# Mutations in a nanobody directed at a DUF4469 domain-containing protein

Target, a DUF4469 domain-containing protein from Gemmatimonadota (possibly one domain of it): MFQHVWLSNFPAVYPRTHLVLRVRGRRTEIGMHTIRIRFVDEAGTELLGGEGTVQFGEPPAGVVDVEAGAVLVFDVPLPRPGAYAFEISLDGEVASRVALTAGYPQQLGEEKRER

Starting nanobody (VHH): QVQLQESGGGLVQAGGSLRLSCAVSGITISIYNMYWYRQAPGKQRELVAIITSAGIILYADSAKGRFTISRDNTKNTVYLQMDNLKPEDTAVYYCNAYRDDRSYWGQGTQVTVSS

Residues are numbered sequentially along each chain, not by an antibody scheme. All structures and effects on binding described here come from computation, not experiment.

The nanobody starts against the target's strands, including the stretch from Leu47 to Glu51. Its residues Ile57, Tyr59 and Asp61 form backbone hydrogen bonds with target Glu51, Gly49 and Leu47, respectively. Nearby, the target presents a nonpolar surface made of Ile35, Ile37, Leu48, Leu72, Val73 and Phe74, along with charged loop residues Arg16, Glu46 and Asp75. Each variant is made from the best design so far, the incumbent, and compared with it.

## Tyr59 to Asp

Binder Tyr59, in CDR2, bonds through its backbone to that of target Gly49. With Asp here, the nanobody is less likely to bind, by the model, and the starting design stays. No reliable bound arrangement emerges. Asp can make the same backbone bond in principle, but it is a poor strand former and offers little nonpolar surface.

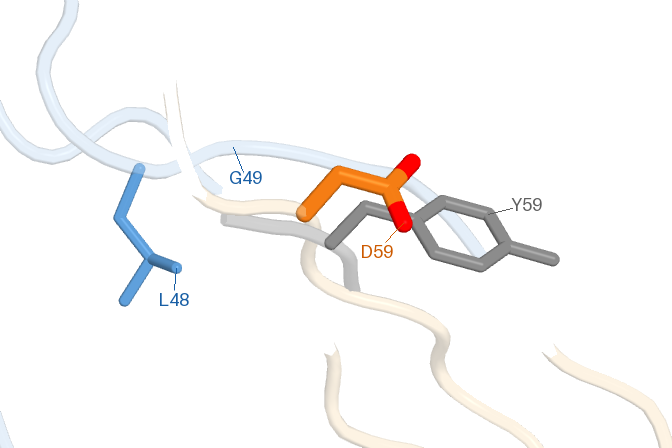
Binder Tyr59 to Asp near target Leu48 and Gly49, with the old side chain gray, the new one orange and target residues blue. Dashes in these pictures mark polar contacts in a single prediction; the text counts only contacts that most of the models share.

## Tyr35 to Trp

In CDR1, binder Tyr35 hydrogen-bonds to the backbone of target Val73 and rests against Val73 and Phe74. The model makes the Trp variant less likely to bind, so Tyr is retained. The complex cannot be placed with confidence, perhaps because the wider indole ring does not fit this space.

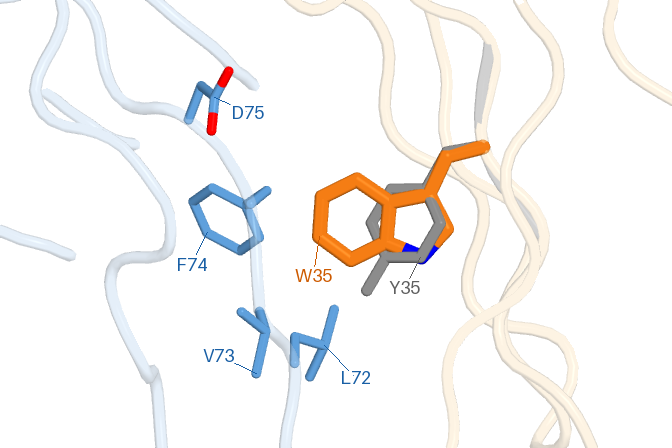
Tyr35 to Trp, superimposed on the earlier pose, beside target Leu72, Val73, Phe74 and Asp75.

## Tyr59 to Trp

Binder Tyr59, whose contact is the backbone bond to target Gly49, is now replaced with a larger aromatic residue. This variant is more likely to bind, by the model, and becomes the incumbent.

Trp59 keeps the bond and also lies against target Gly49, Gly50 and Glu51. Glycines leave a strand's backbone exposed, and a broad, flat ring probably suits that open surface. Elsewhere, binder Leu58 gains contact with target Phe74, while binder Asn33 loses its hydrogen bond to the backbone of target Val71.

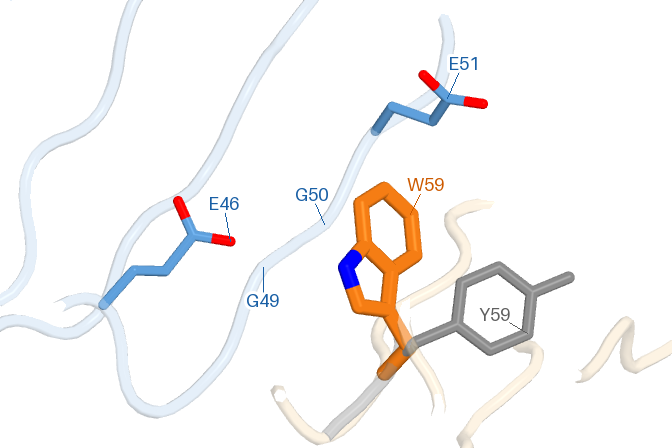
Tyr59 to Trp with target Glu46, Gly49, Gly50 and Glu51.

## Ile57 to Leu, Leu58 to Lys and Tyr98 to Phe

Binder Ile57 pairs with the backbone of target Glu51, and Leu58 sits against target Ile37, Gly50, Leu72 and Phe74. Tyr98, in CDR3, touches target Arg16 and Val73. Together the mutations leave the nanobody much less likely to bind in the model, and none is kept.

There is no dependable structure to inspect. Placing a charged Lys on a nonpolar patch is the most plausible cost, although the three effects cannot be separated.

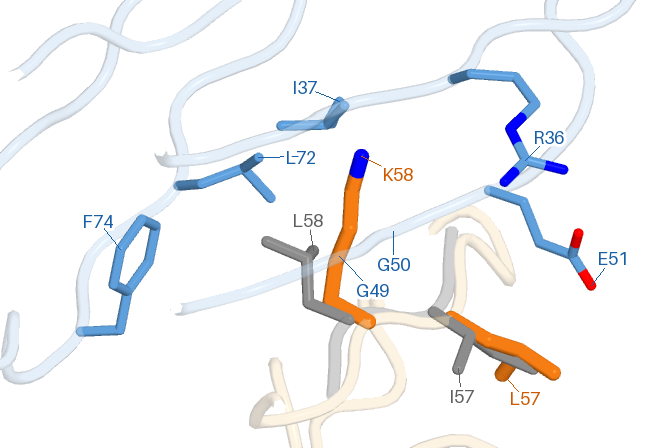
Leu58 to Lys and Ile57 to Leu, superimposed on the earlier pose, near target Ile37, Gly50, Glu51, Leu72 and Phe74.

## Ile57 to Trp

This mutation changes only binder Ile57, the backbone partner of target Glu51. By the model, the variant is less likely to bind, and it is set aside. Trp57 preserves the backbone bond and adds contact with target Gly52, so the contacts do not explain the decline. Touching more of the target does not guarantee a better prediction.

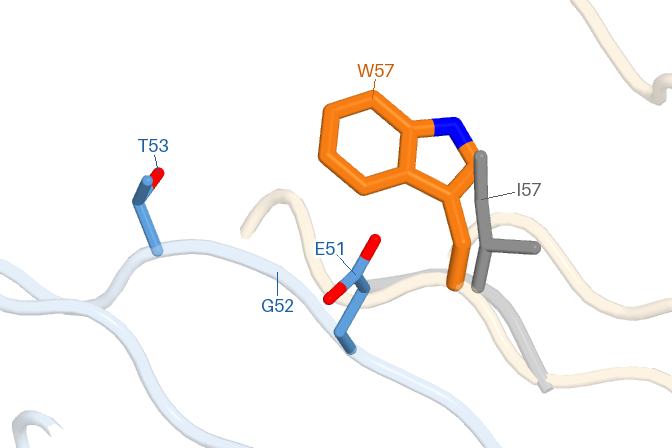
Ile57 to Trp alongside target Glu51, Gly52 and Thr53.

## Trp59 to Gly

Binder Trp59 bonds to the backbone of target Gly49 and covers Gly49, Gly50 and Glu51. Removing its side chain makes the nanobody far less likely to bind, according to the model, and Trp stays. The bound position becomes uncertain. Gly gives up all the ring's packing and probably loosens the segment that pairs with the target strand.

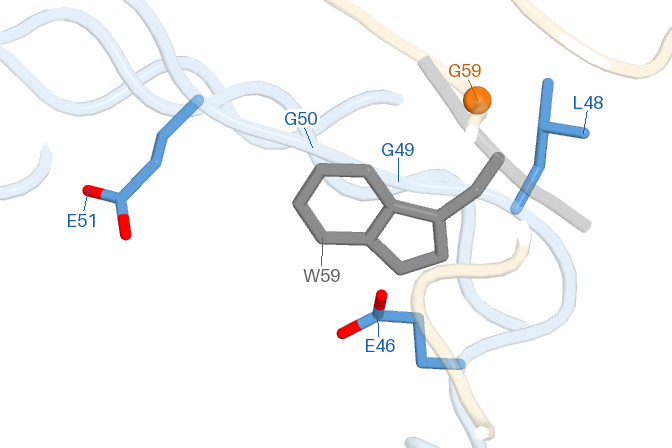
Trp59 to Gly near target Leu48, Gly49, Gly50 and Glu51.

## Tyr35 to Arg

Binder Tyr35 still contacts target Val73 and Phe74 and bonds to the Val73 backbone. The Arg variant is much less likely to bind, by the model, and is discarded. It yields no trustworthy complex. A long, positively charged side chain may be hard to accommodate against these nonpolar residues, particularly with target Arg16 in the vicinity.

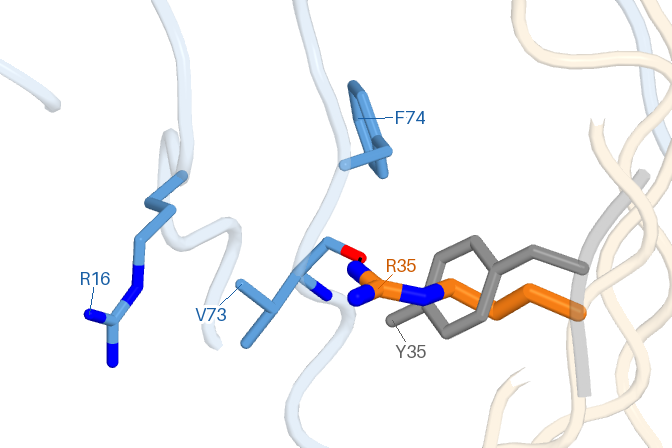
Tyr35 to Arg with target Arg16, Val73 and Phe74.

## Ile50 to Pro, Ile56 to Arg and Asn96 to Trp

In CDR2, binder Ile50 meets target Phe74 and binder Ile56 meets target Ile35. Asn96, in CDR3, only grazes target Arg16. The model finds this combination far less likely to bind, leaving the incumbent in place.

The docking is unresolved, and any of the mutations could be responsible. Pro can disrupt a strand, Arg replaces a nonpolar contact with a charge, and Trp demands much more room than Asn.

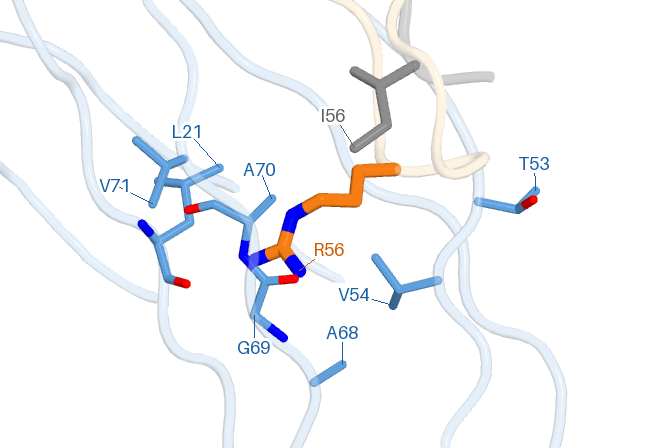
Ile56 to Arg, superimposed on the earlier pose, near target Thr53, Val54, Ala70 and Val71.

## Ile50 to Lys

Here binder Ile50, which leans on target Phe74, is mutated alone. With Lys, the nanobody is much less likely to bind in the model, so Ile remains. No convincing bound structure is obtained. The likely difficulty is burying a charged amine against a nonpolar surface with no acidic partner to compensate.

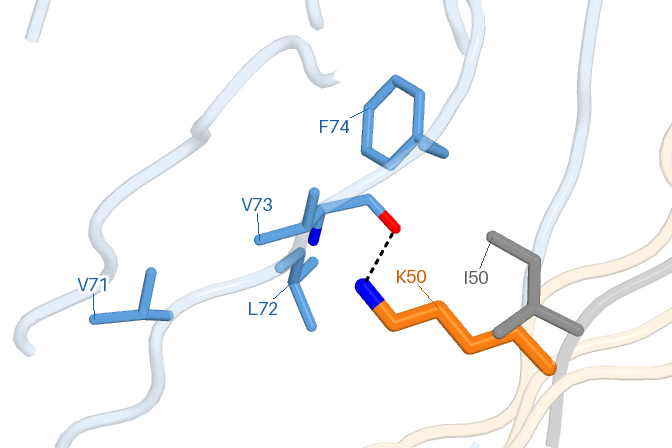
Ile50 to Lys beside target Val71, Leu72, Val73 and Phe74.

## Ile57 to Lys

Binder Ile57 contacts target Glu51 through the backbone alone. The Lys variant is more likely to bind, by the model, and takes over as incumbent.

The backbone bond persists, while contacts lapse between binder Leu58 and target Phe74 and between binder Tyr98 and target Arg16. A positive charge near Glu51 could be favorable, but no salt bridge appears, and the contacts leave the gain unexplained.

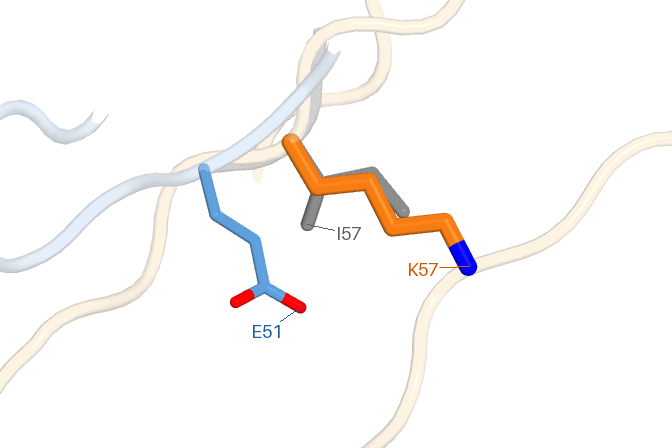
Ile57 to Lys next to target Glu51.

## Tyr98 to Glu

In the incumbent, binder Tyr98 touches only target Val73. Replacing it with Glu gives a nanobody that the model considers more likely to bind, and the mutation is carried forward.

Glu98 forms a salt bridge with target Arg16, which plausibly outweighs the lost ring contact. Binder Asn33 also recovers its bond to the backbone of target Val71, and framework Gln44 gains one to the backbone of target Val13. Binder Leu58 loses contact with target Leu72.

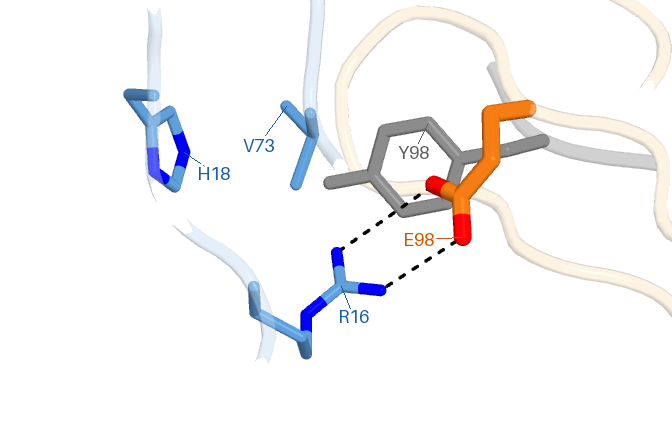
Tyr98 to Glu with target Arg16, His18 and Val73.

## Ile56 to His

Binder Ile56 makes a nonpolar contact with target Ile35. By the model, the His variant is far less likely to bind, and the incumbent stands.

His56 lies against target Gly52 and Leu72 instead, and CDR1 changes partners. Binder Asn33 moves its backbone-directed bond from target Val71 to Val73, while binder Tyr35 leaves Val73 for Asp75. The polar ring seems a poor substitute for Ile, with effects that spread across the interface.

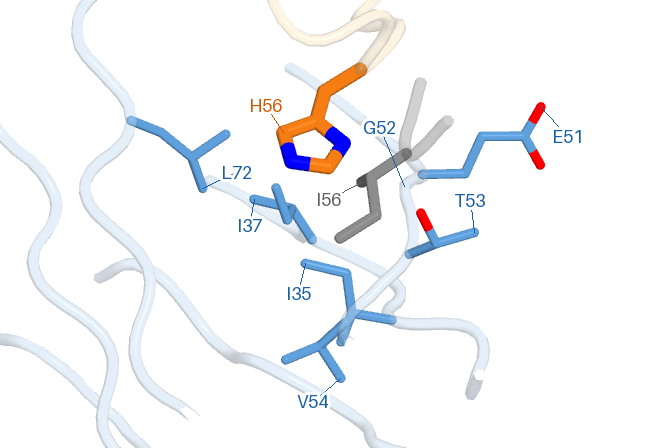
Ile56 to His among target Ile35, Gly52, Thr53 and Leu72.

## Asn33 to Asp, Tyr35 to Ile and Lys57 to Tyr

Binder Asn33 bonds to the backbone of target Val71, and Tyr35 bonds to that of Val73 while contacting Val73 and Phe74. Lys57 pairs with the backbone of target Glu51. This variant is more likely to bind, by the model, and all three mutations enter the incumbent.

Asp33 only brushes target Val71 and Leu72, Ile35 scarcely reaches Val73, and Tyr57 keeps the backbone bond. Elsewhere, binder Gln44 gains contact with target Ala12, and binder Ser103 gains a hydrogen bond to target Arg16. A smaller residue at binder position 35 may let the nanobody settle differently, but no single mutation can be credited.

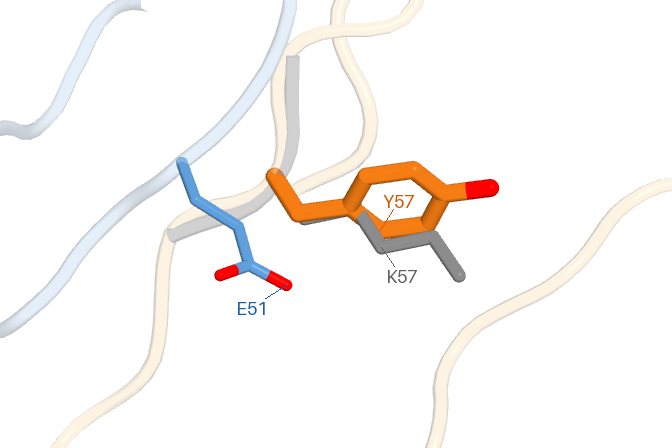
Lys57 to Tyr next to target Glu51.

## Tyr57 to Ile, Trp59 to Tyr and Glu98 to Tyr

These mutations restore three starting residues. Binder Tyr57 pairs with target Glu51, Trp59 pairs with Gly49 and covers Gly49 to Glu51, and Glu98 forms the salt bridge with Arg16. The model rates the variant much less likely to bind, and it is not adopted.

Its placement on the target is unreliable. Losing both the indole packing and the salt bridge is a reasonable explanation, consistent with the earlier single mutations, though position 57 may also contribute.

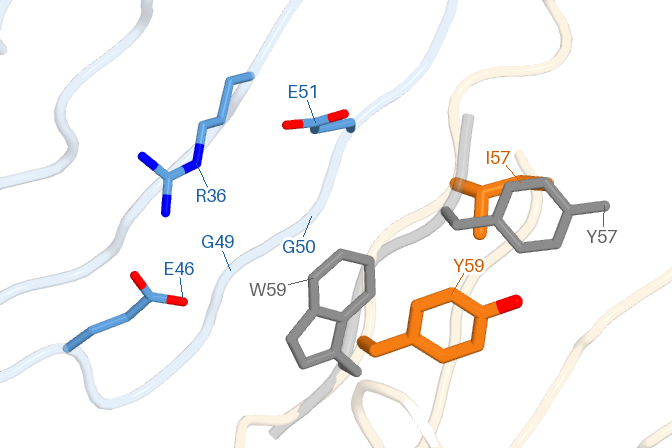
Trp59 to Tyr and Tyr57 to Ile near target Gly49, Gly50 and Glu51.

## Ser103 to Asp

Binder Ser103, in CDR3, hydrogen-bonds to target Arg16. The Asp variant is about as likely to bind as the incumbent, by the model, so Ser is kept. Asp103 does form a salt bridge with Arg16. That arginine already pairs with binder Glu98, and an additional acid may have little to add.

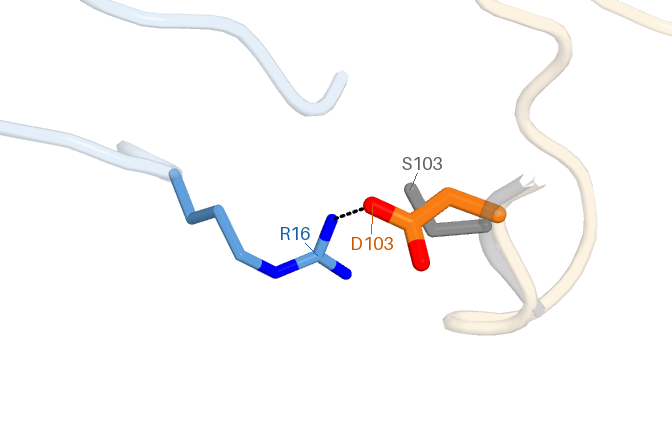
Ser103 to Asp beside target Arg16.

## Ile56 to Val, Tyr57 to Phe and Leu58 to Glu

Binder Ile56 contacts target Ile35, Tyr57 pairs with the Glu51 backbone, and Leu58 rests on Ile37, Gly50 and Phe74. With all three mutated, the nanobody is far less likely to bind in the model, and the incumbent is unchanged.

The model settles on no clear complex. Val and Phe are conservative replacements, so suspicion falls on the charge of Glu58 against a nonpolar patch, although that mutation is not tested alone.

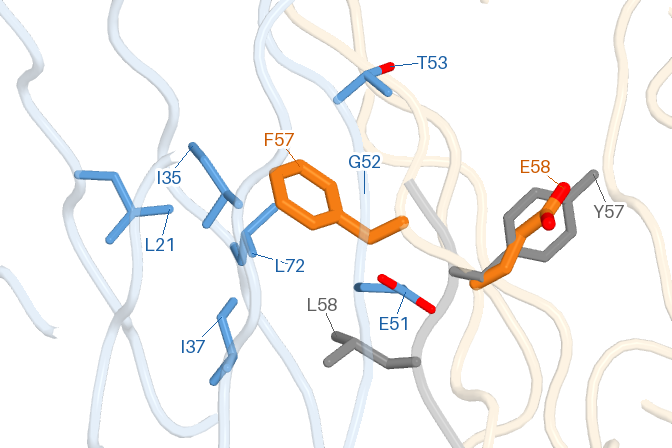
Tyr57 to Phe and Leu58 to Glu, with target Ile35, Ile37, Glu51 and Leu72.

## The best design and what the target favors

Best design overall: QVQLQESGGGLVQAGGSLRLSCAVSGITISIYDMIWYRQAPGKQRELVAIITSAGIYLWADSAKGRFTISRDNTKNTVYLQMDNLKPEDTAVYYCNAERDDRSYWGQGTQVTVSS

It carries Asn33 to Asp, Tyr35 to Ile, Ile57 to Tyr, Tyr59 to Trp and Tyr98 to Glu. By the model, it is far more likely to bind than the starting nanobody, and its interface is predicted with confidence.

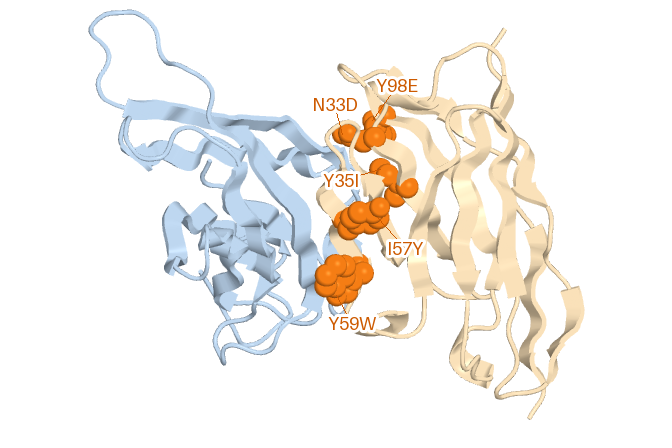
The whole final complex, with the target pale blue, the binder pale orange and side chains that differ from the start as orange spheres.

The predictions favor a binder whose positions 57, 59 and 61 pair with the backbone of target Glu51, Gly49 and Leu47. Position 59 does best with Trp lying over the target's glycines. Position 57 accepts Lys or, in combination, Tyr, but fares worse with Trp. Aliphatic side chains suit the nonpolar surface: binder Leu47 and Ile50 against target Phe74, Ile56 against Ile35, and Leu58 against Ile37 and Phe74.

Around this core, the model favors an acid at binder position 98 to meet target Arg16. In the best design, binder Asp101 also engages Arg16 and His18, and a further acid at 103 brings no evident benefit. Framework Tyr37 and Arg45 hold target Asp75, and Lys64 pairs with target Glu46 despite lying near Arg36, although these positions are untested.

The predictions argue against Asp or Gly at binder position 59, Trp or Arg at 35, Lys at 50 and His at 56. Charge at 58 also looks unfavorable, on the weaker evidence of combined mutations.